The starting design is an antibody Fv, a paired heavy and light variable domain, set against UPF0102 protein SAMN02745691_00012 from Eubacteriales, or possibly one domain of it.

Target sequence: MNKRQTGAQFEKITAEFLMEQGYTILEMNYRCRTGEIDIVAKEDGYICFVEVKYRNGTDYGFPAEAIGGRKRLTIFNTARHFLLTHGYQDETPARFDAVLILGKELELIRNAYGGFQG

Starting design: VH: EVQLVESGPALVKPTQTLTLTCSFSGFSLSTGDYEVSWIRQPPGKALEWLALIQHGPNKDYITYSSSLKTRLTISKDTSKSQVVLTMTNMDPVDTATYYCARVDIRKGPPGAGFDLWGRGTLVTVSS VL: QPVLTQPPSASGTPGQRVTISCSGSSSNIGLYGVSWYQQVPGTAPKLLIYGNNNRPSGVPDRFSGSKSATSASLAISGLQSEDEADYYCAALDSFPIVRDVFGGGTKLTVL

Here is the predicted structure of the unmutated complex.
């Protein structure tokens, strides 16, 4: 299974999983001049910017550890661009979530980028 | 051929509404790969960005200059290959050459520039 | 006062190297890529540099860009008489909202 095909399958599965968790999907694969976001959704009054990470490796620890600081800055800037272009205010409640895929299991991590200031 | 062409009235009276059309060819605004902006330049003065539009799956992504947002509306009609800017309550200080310009989003970070410009259309606001 | 500050004028003689500065802040040049535009009087601007230091196809390699912290610079080597034009820097600015901003422009005179 090539990476493009696997990524699209996992994003679809992740979107379905999020909907089961009470999320409303707003947009898939948002792109702007500053970067991209896998899934934008709404849950519990928050605009949620969701990163999907798939690990099929046994060489590394739990996939949650793969979400690093450099990625965080890129996602933050792209999320601000999304909010602006959709008419949201700076004070709009927003959150960064992650869905980690290890094998066939999905794990939702709400507020995965602790310390986000929106 | 890839191009942008601005059209609209050359003369507008104070308080009237200006409508400008940017006709584009050689690319599409139906996939989100491009942004189109309106930018103006008063005679002898610097460039001023006004608004942008980018295709979104549910509705278009739109941003306005904060100082002018209550006067501006931008829209697109992808079937006609057009972007339209409306600016209300025109004043002589709004006399400028109005440009439409494109950004290719696919260039990615750290950021693309306006790689395609129309020739501009001069709008004079005078009684 | 302008969000991006450029000197209002610059000059050089043919064959020389000229630089044009663009001073910004942490909310614009400190976060986003800088682009540079050439505008010959009576014409539309033309993109010279994007993403700090990339030249589009058709732009001579004597035009180059650089960025350091919150400032950027356009360099023109081997100055030619046809380089006499206005030059603008531009960037996204995140404050108070994400938007495009242009510098005030620099009029380059070739002596």

Residues are numbered sequentially along each chain rather than by an antibody scheme. All structures here are predictions, and every shift in binding is computed, not measured.

The Fv surrounds target R33. Heavy E35 and light D100 form salt bridges with it, while heavy V103, heavy I105 and light L92 lie against it. Target R31 pairs with heavy D33, and its backbone hydrogen-bonds to heavy Q54. CDR-H2 extends over target L26 and E27, and CDR-L3 meets the helix bearing target R80, H81 and L84.

## Mutant 1

Heavy K to N at position 59 (CDR-H2) and light V to L at position 98 (CDR-L3) together have a positive predicted effect. Heavy 59 has no persistent target contact in either form, and light 98 rests against target H81 in both. Leucine's longer reach or the loss of a positive charge may help, but the contacts do not say which. This mutant becomes the current lead.

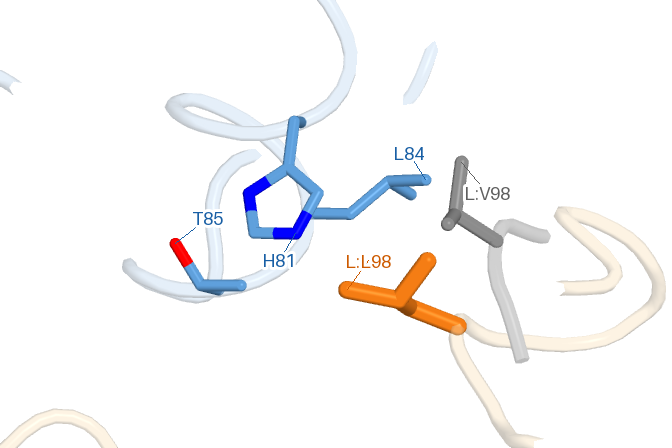
Light V to L at position 98 beside target H81, L84 and T85, with the old side chain gray, the new one orange and target residues blue. Dashes in these pictures mark polar contacts in a single prediction; a bond that most other predictions lack is treated as absent in the text.

## Mutant 2

This mutant combines heavy P to E at position 57 (CDR-H2), heavy I to G at position 105 (CDR-H3) and light L to R at position 92 (CDR-L3). It ranks far lower than the current lead and cannot be placed reliably. Heavy P57 lay against target E27 and light L92 against target R33, so both replacements risk like-charge repulsion. Glycine also removes the side chain covering target R31 to R33.

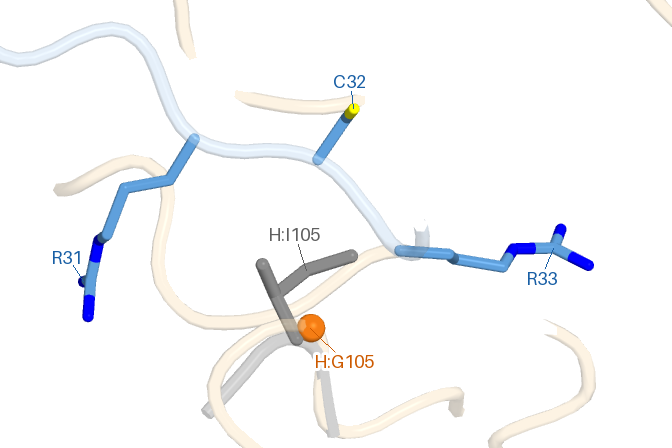
Heavy I to G at position 105, overlaid on the earlier pose, with target R31, C32 and R33.

## Mutant 3

With heavy D to N at position 33 (CDR-H1) and light S to M at position 94 (CDR-L3), the design comes out behind in the prediction. Its pose is uncertain. Asparagine cannot keep the salt bridge to target R31, a plausible cost, and methionine adds bulk where serine only grazed target R80.

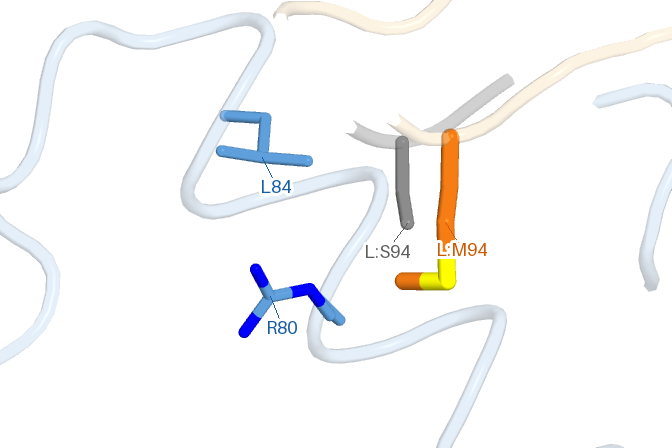
Light S to M at position 94, with target R80 and L84.

## Mutant 4

Heavy P to S at position 110 (CDR-H3), paired with light L to A at position 31 (CDR-L1), scores below the current lead. Serine loses proline's marginal contact with target R33. Leucine brushed target L73 and N77, whereas alanine reaches only N77. These are small losses, so a more flexible CDR-H3 may also contribute.

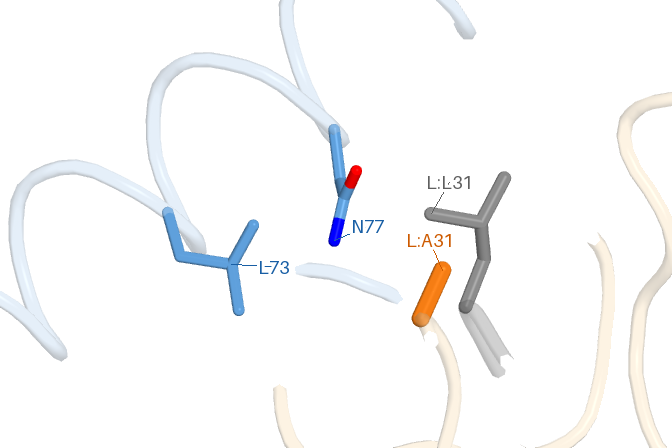
Light L to A at position 31, with target L73 and N77.

## Mutant 5

The changes are heavy R to F at position 106 (CDR-H3), light L to E at position 31 and light L to M at position 98. The predicted effect is strongly negative, and no dependable pose emerges. The old residues lay near target R31, L73 and H81, respectively. A carboxylate beside nonpolar L73 could be costly, though any of the three may be responsible.

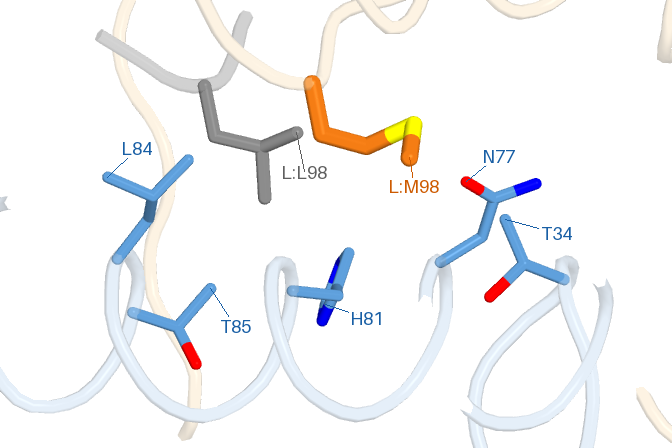
Light L to M at position 98, with target T34, N77, H81, L84 and T85.

## Mutant 6

Changing heavy Y to N at position 61 (CDR-H2) and heavy P to N at position 109 (CDR-H3) gives a design that ranks lower. The tyrosine hydrogen-bonded to target E27 and lay against Y30 and H86; the shorter asparagine contacts Y30 and T85 without that bond. At heavy 109, packing against target T34 and G35 gives way to a glancing contact with R33. Both rings probably supply useful surface.

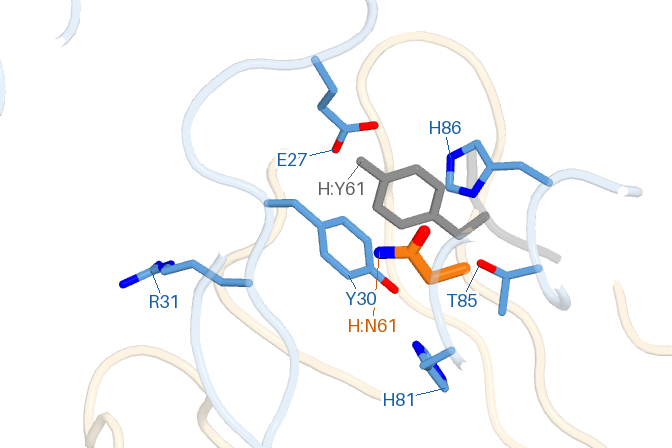
Heavy Y to N at position 61, with target E27, Y30, R31, H81, T85 and H86.

## Mutant 7

Heavy N to L at position 58 (CDR-H2) and heavy R to Q at position 106 leave the design behind in the prediction. Their faint contacts, with target L26 and R31 respectively, disappear. The added hydrophobic side chain finds no partner, but such minor contacts explain little.

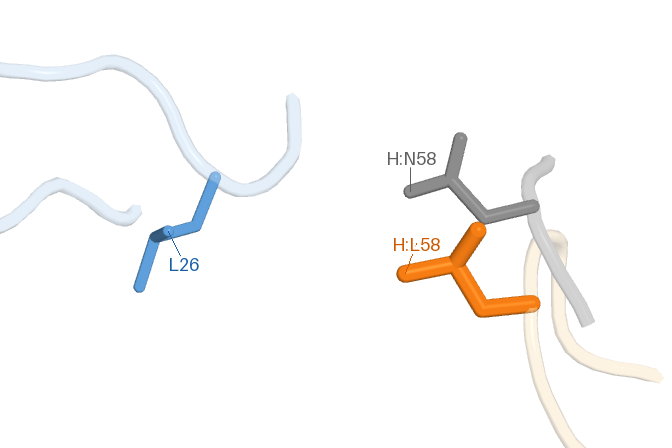
Heavy N to L at position 58, with target L26.

## Mutant 8

Here heavy D to N at position 33 joins light S to I at position 94 and light L to V at position 98. The mutant scores below the current lead. Light I94 meets target N77 and makes a backbone hydrogen bond to R80, light V98 touches target T34 as well as H81, and light Y32 gains a bond to the T34 backbone. Losing the salt bridge to target R31 may outweigh these gains, although light 98 also reverts to its starting residue.

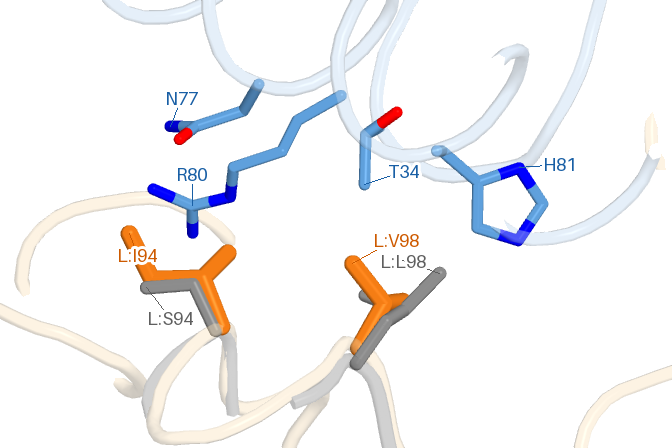
Light L to V at position 98 and S to I at position 94, with the old binder overlaid on the new pose, near target T34, N77, R80 and H81.

## Mutant 9

A mutant carrying heavy P to D at position 57, heavy N to Y at position 58 and light L to W at position 92 ranks much lower. Its placement is unresolved. Aspartate would put an acid beside target E27, tyrosine adds bulk near target L26, and tryptophan may overfill leucine's place against target R33.

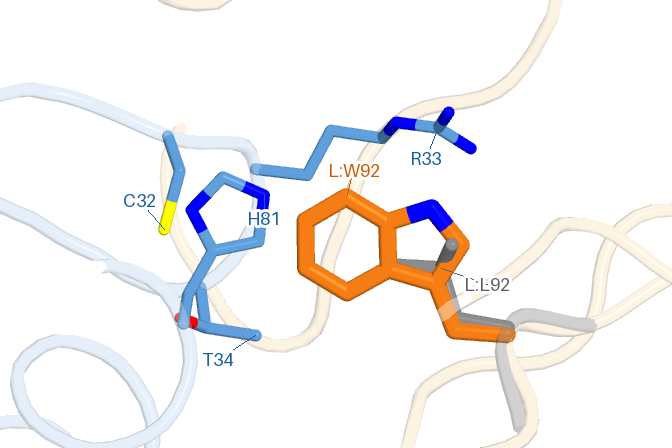
Light L to W at position 92, with target C32, R33, T34 and H81.

## Mutant 10

For heavy Q to H at position 54 and heavy N to I at position 58, both in CDR-H2, the predicted effect is strongly positive. The pose shifts. Heavy 54 trades its bond to the target R31 backbone for packing against C32 and H81 and a hydrogen bond to H81. Heavy I58 leaves target L26, lies against H86 and G87, and forms a backbone-to-backbone bond with T85.

Heavy P57 now meets target T85 and H86, and heavy N59 bonds to the target L84 backbone. The heavy D33 salt bridge is lost, as are the contacts of heavy P57 and Y61 with target E27. Seating CDR-H2 on the end of the helix appears to more than repay those losses, though neither change is tested alone. This mutant is the new lead.

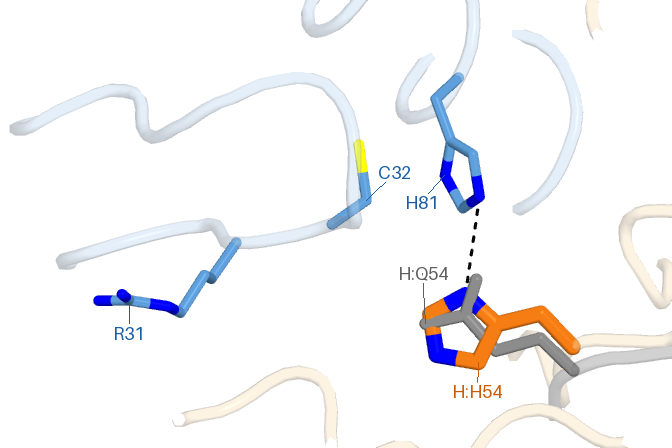
Heavy Q to H at position 54, with the old binder overlaid on the new pose, near target R31, C32 and H81.

## Mutant 11

Heavy Y to S at position 61, together with heavy I to V at position 105, scores far below the current lead. Serine hydrogen-bonds to target H81 and still touches it, but loses tyrosine's contact with L84. Valine keeps only target C32, giving up isoleucine's packing against R31 and R33 and its backbone bond to R31. The new polar contact seems a poor exchange for these losses.

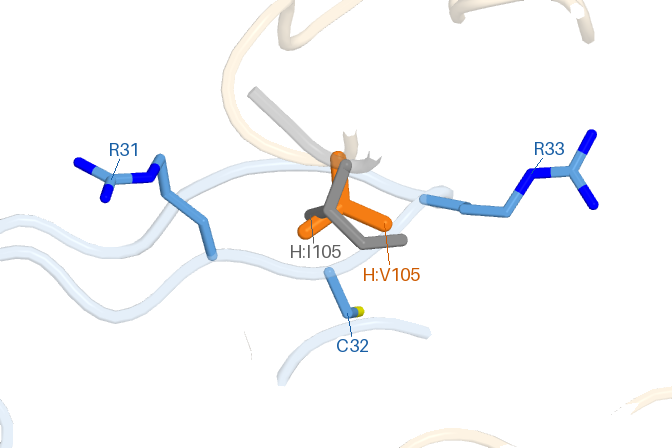
Heavy I to V at position 105, with target R31, C32 and R33.

## Mutant 12

With heavy D to W at position 60 (CDR-H2) and light Y to L at position 32 (CDR-L1), the design falls far behind in the prediction. No convincing pose is found. Light Y32 lay against target T34 and hydrogen-bonded to N77, a bond leucine's side chain cannot make. Heavy D60 had no lasting target contact, but tryptophan could disturb its loop.

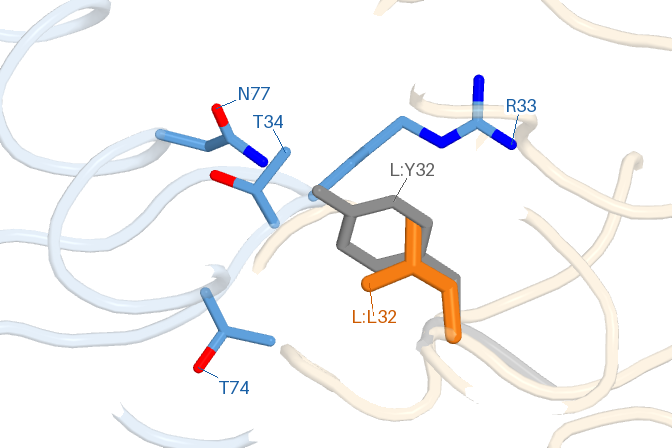
Light Y to L at position 32, overlaid on the earlier pose, with target R33, T34, T74 and N77.

## Mutant 13

Heavy N to F at position 59, heavy I to G at position 105 and light L to I at position 98 together rank higher. Heavy F59 keeps the backbone bond with target T85, drops the one to L84 and lies against G87. Heavy G105 gives up isoleucine's contacts with target R31 to R33 but bonds backbone to backbone with R33, perhaps because glycine lets the loop approach closely. Light I98 adds target N77 to its contact with T34.

Heavy P109 also settles against target T34, while heavy H54 and E35 lose some packing. The same glycine appeared in mutant 2, so its value may depend on the pose and accompanying changes. All three changes carry forward in the new lead.

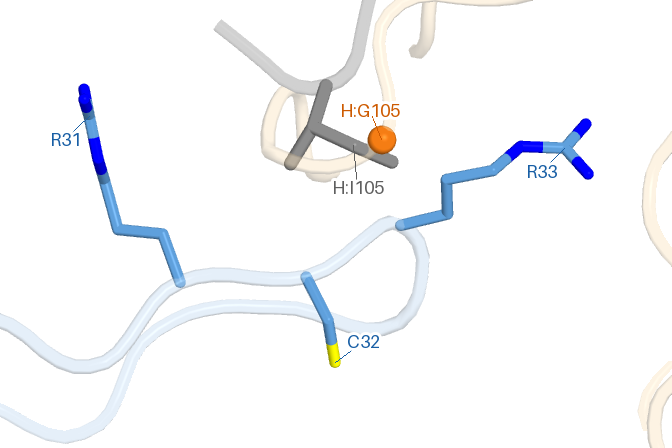
Heavy I to G at position 105, with target R31, C32 and R33.

## Mutant 14

Two CDR-H3 changes, heavy D to K at position 104 and heavy R to Y at position 106, have a large negative predicted effect. Tyrosine sits more firmly against target R31 than arginine did, and heavy E35 regains packing with R33. However, heavy P109 loses target T34 and light L31 loses target T74. Lysine, like the aspartate before it, skims target R33, where its positive charge may be unwelcome.

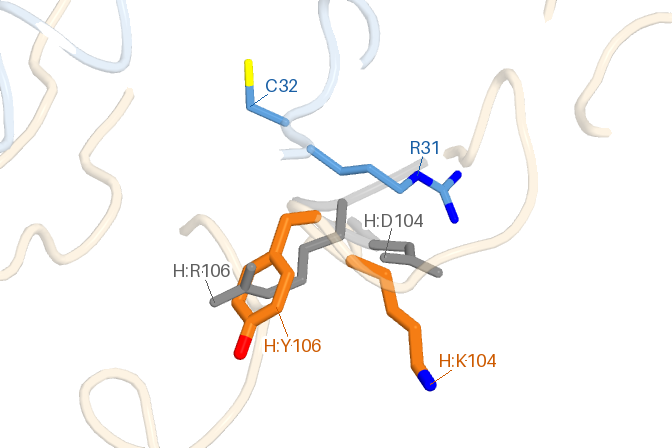
Heavy R to Y at position 106 and D to K at position 104, with target R31 and C32.

## Mutant 15

Heavy Y to N at position 61, light L to D at position 92 and light D to Q at position 100 (CDR-L3) yield a mutant that scores far below the current lead. The pose is unreliable. The changes remove the ring lying on target H81 and L84, along with a nonpolar contact and a salt bridge to target R33. The new acid at light 92 apparently does not compensate.

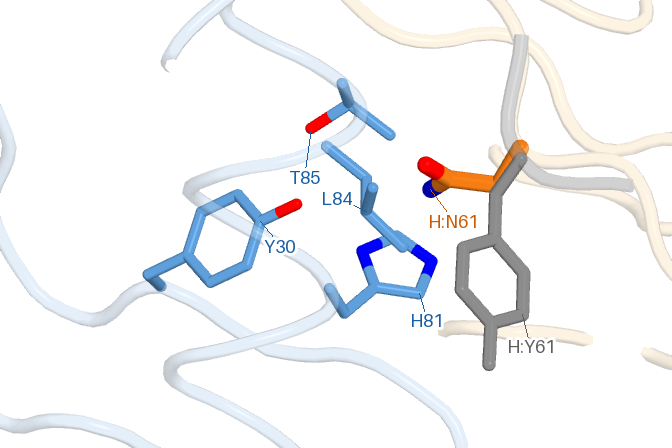
Heavy Y to N at position 61, overlaid on the earlier pose, with target Y30, H81, L84 and T85.

## Mutant 16

After heavy V to T at position 103 (CDR-H3) and heavy R to E at position 106, the design ranks far lower. Threonine still lies against target R33, glutamate skims R31 and C32 as arginine did, and heavy E35 gains packing with R33. The contacts do not explain the drop. Burying a hydroxyl or altering the loop's own interactions might.

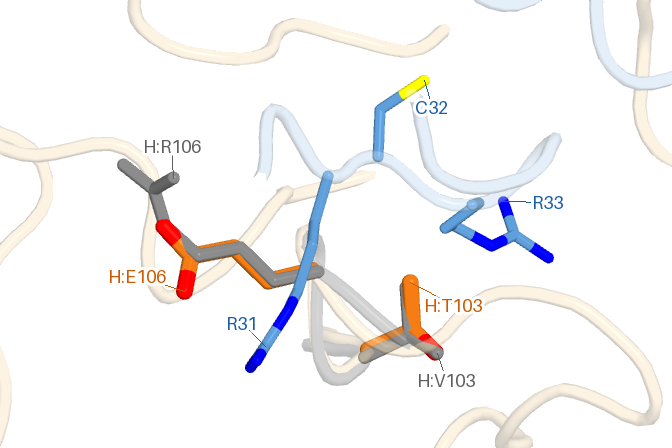
Heavy R to E at position 106 and V to T at position 103, with target R31, C32 and R33.

## Mutant 17

Combining heavy P to R at position 57, heavy G to M at position 105 and light S to G at position 94 puts the design well behind in the prediction. It cannot be positioned with confidence. Arginine replaces a compact ring resting on target T85 and H86, and methionine may obstruct the backbone approach to target R33. Light S94 had only a slight contact with target N77.

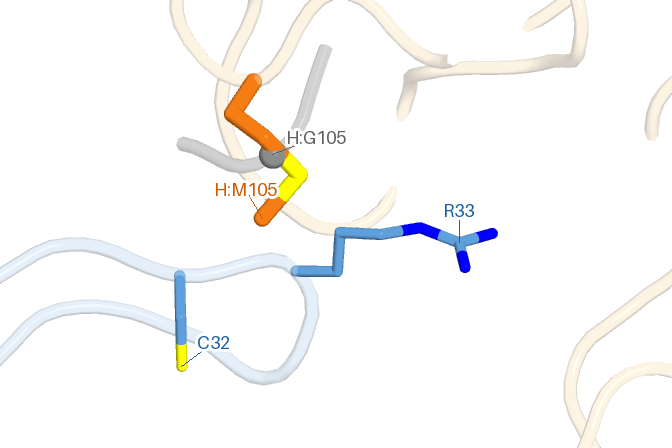
Heavy G to M at position 105, overlaid on the earlier pose, with target C32 and R33.

## The final design and what the target favors

Mutant 13 is the best overall, ranking far higher than the start with a confidently predicted interface. It carries heavy H54, I58, F59 and G105, and light I98.

Final design: VH: EVQLVESGPALVKPTQTLTLTCSFSGFSLSTGDYEVSWIRQPPGKALEWLALIHHGPIFDYITYSSSLKTRLTISKDTSKSQVVLTMTNMDPVDTATYYCARVDGRKGPPGAGFDLWGRGTLVTVSS VL: QPVLTQPPSASGTPGQRVTISCSGSSSNIGLYGVSWYQQVPGTAPKLLIYGNNNRPSGVPDRFSGSKSATSASLAISGLQSEDEADYYCAALDSFPIIRDVFGGGTKLTVL

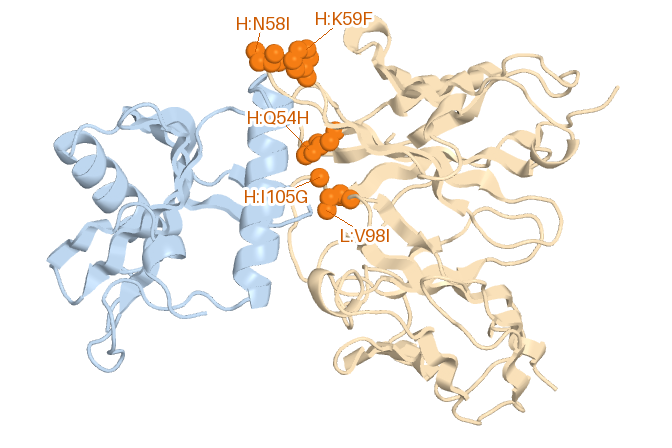
The whole final complex, with the target pale blue, the binder pale orange and side chains that differ from the start as orange spheres.

The predictions favor enclosing target R33 with acids at heavy 35 and light 100, aliphatic side chains at heavy 103 and light 92, and a backbone bond from glycine at heavy 105. Neighboring target T34 is covered by heavy P109, light Y32 and light I98.

Along the target helix, they favor light L31 against R70, L73 and T74, a hydrogen-bonding tyrosine at light 32 for N77, histidine at heavy 54 for H81, and an aromatic ring at heavy 61 over H81 and L84. At the helix end, nonpolar heavy P57, I58 and F59 cover target T85 to G87, with backbone bonds to T85. The largest predicted gain accompanies this seating of CDR-H2.

The predictions disfavor charge at heavy 57, charge or extra bulk at light 92, small polar residues at heavy 61, and replacing heavy R106, despite its faint contacts. Because every mutant combines changes, these preferences are inferences about individual positions, and they may hold only in the poses modelled.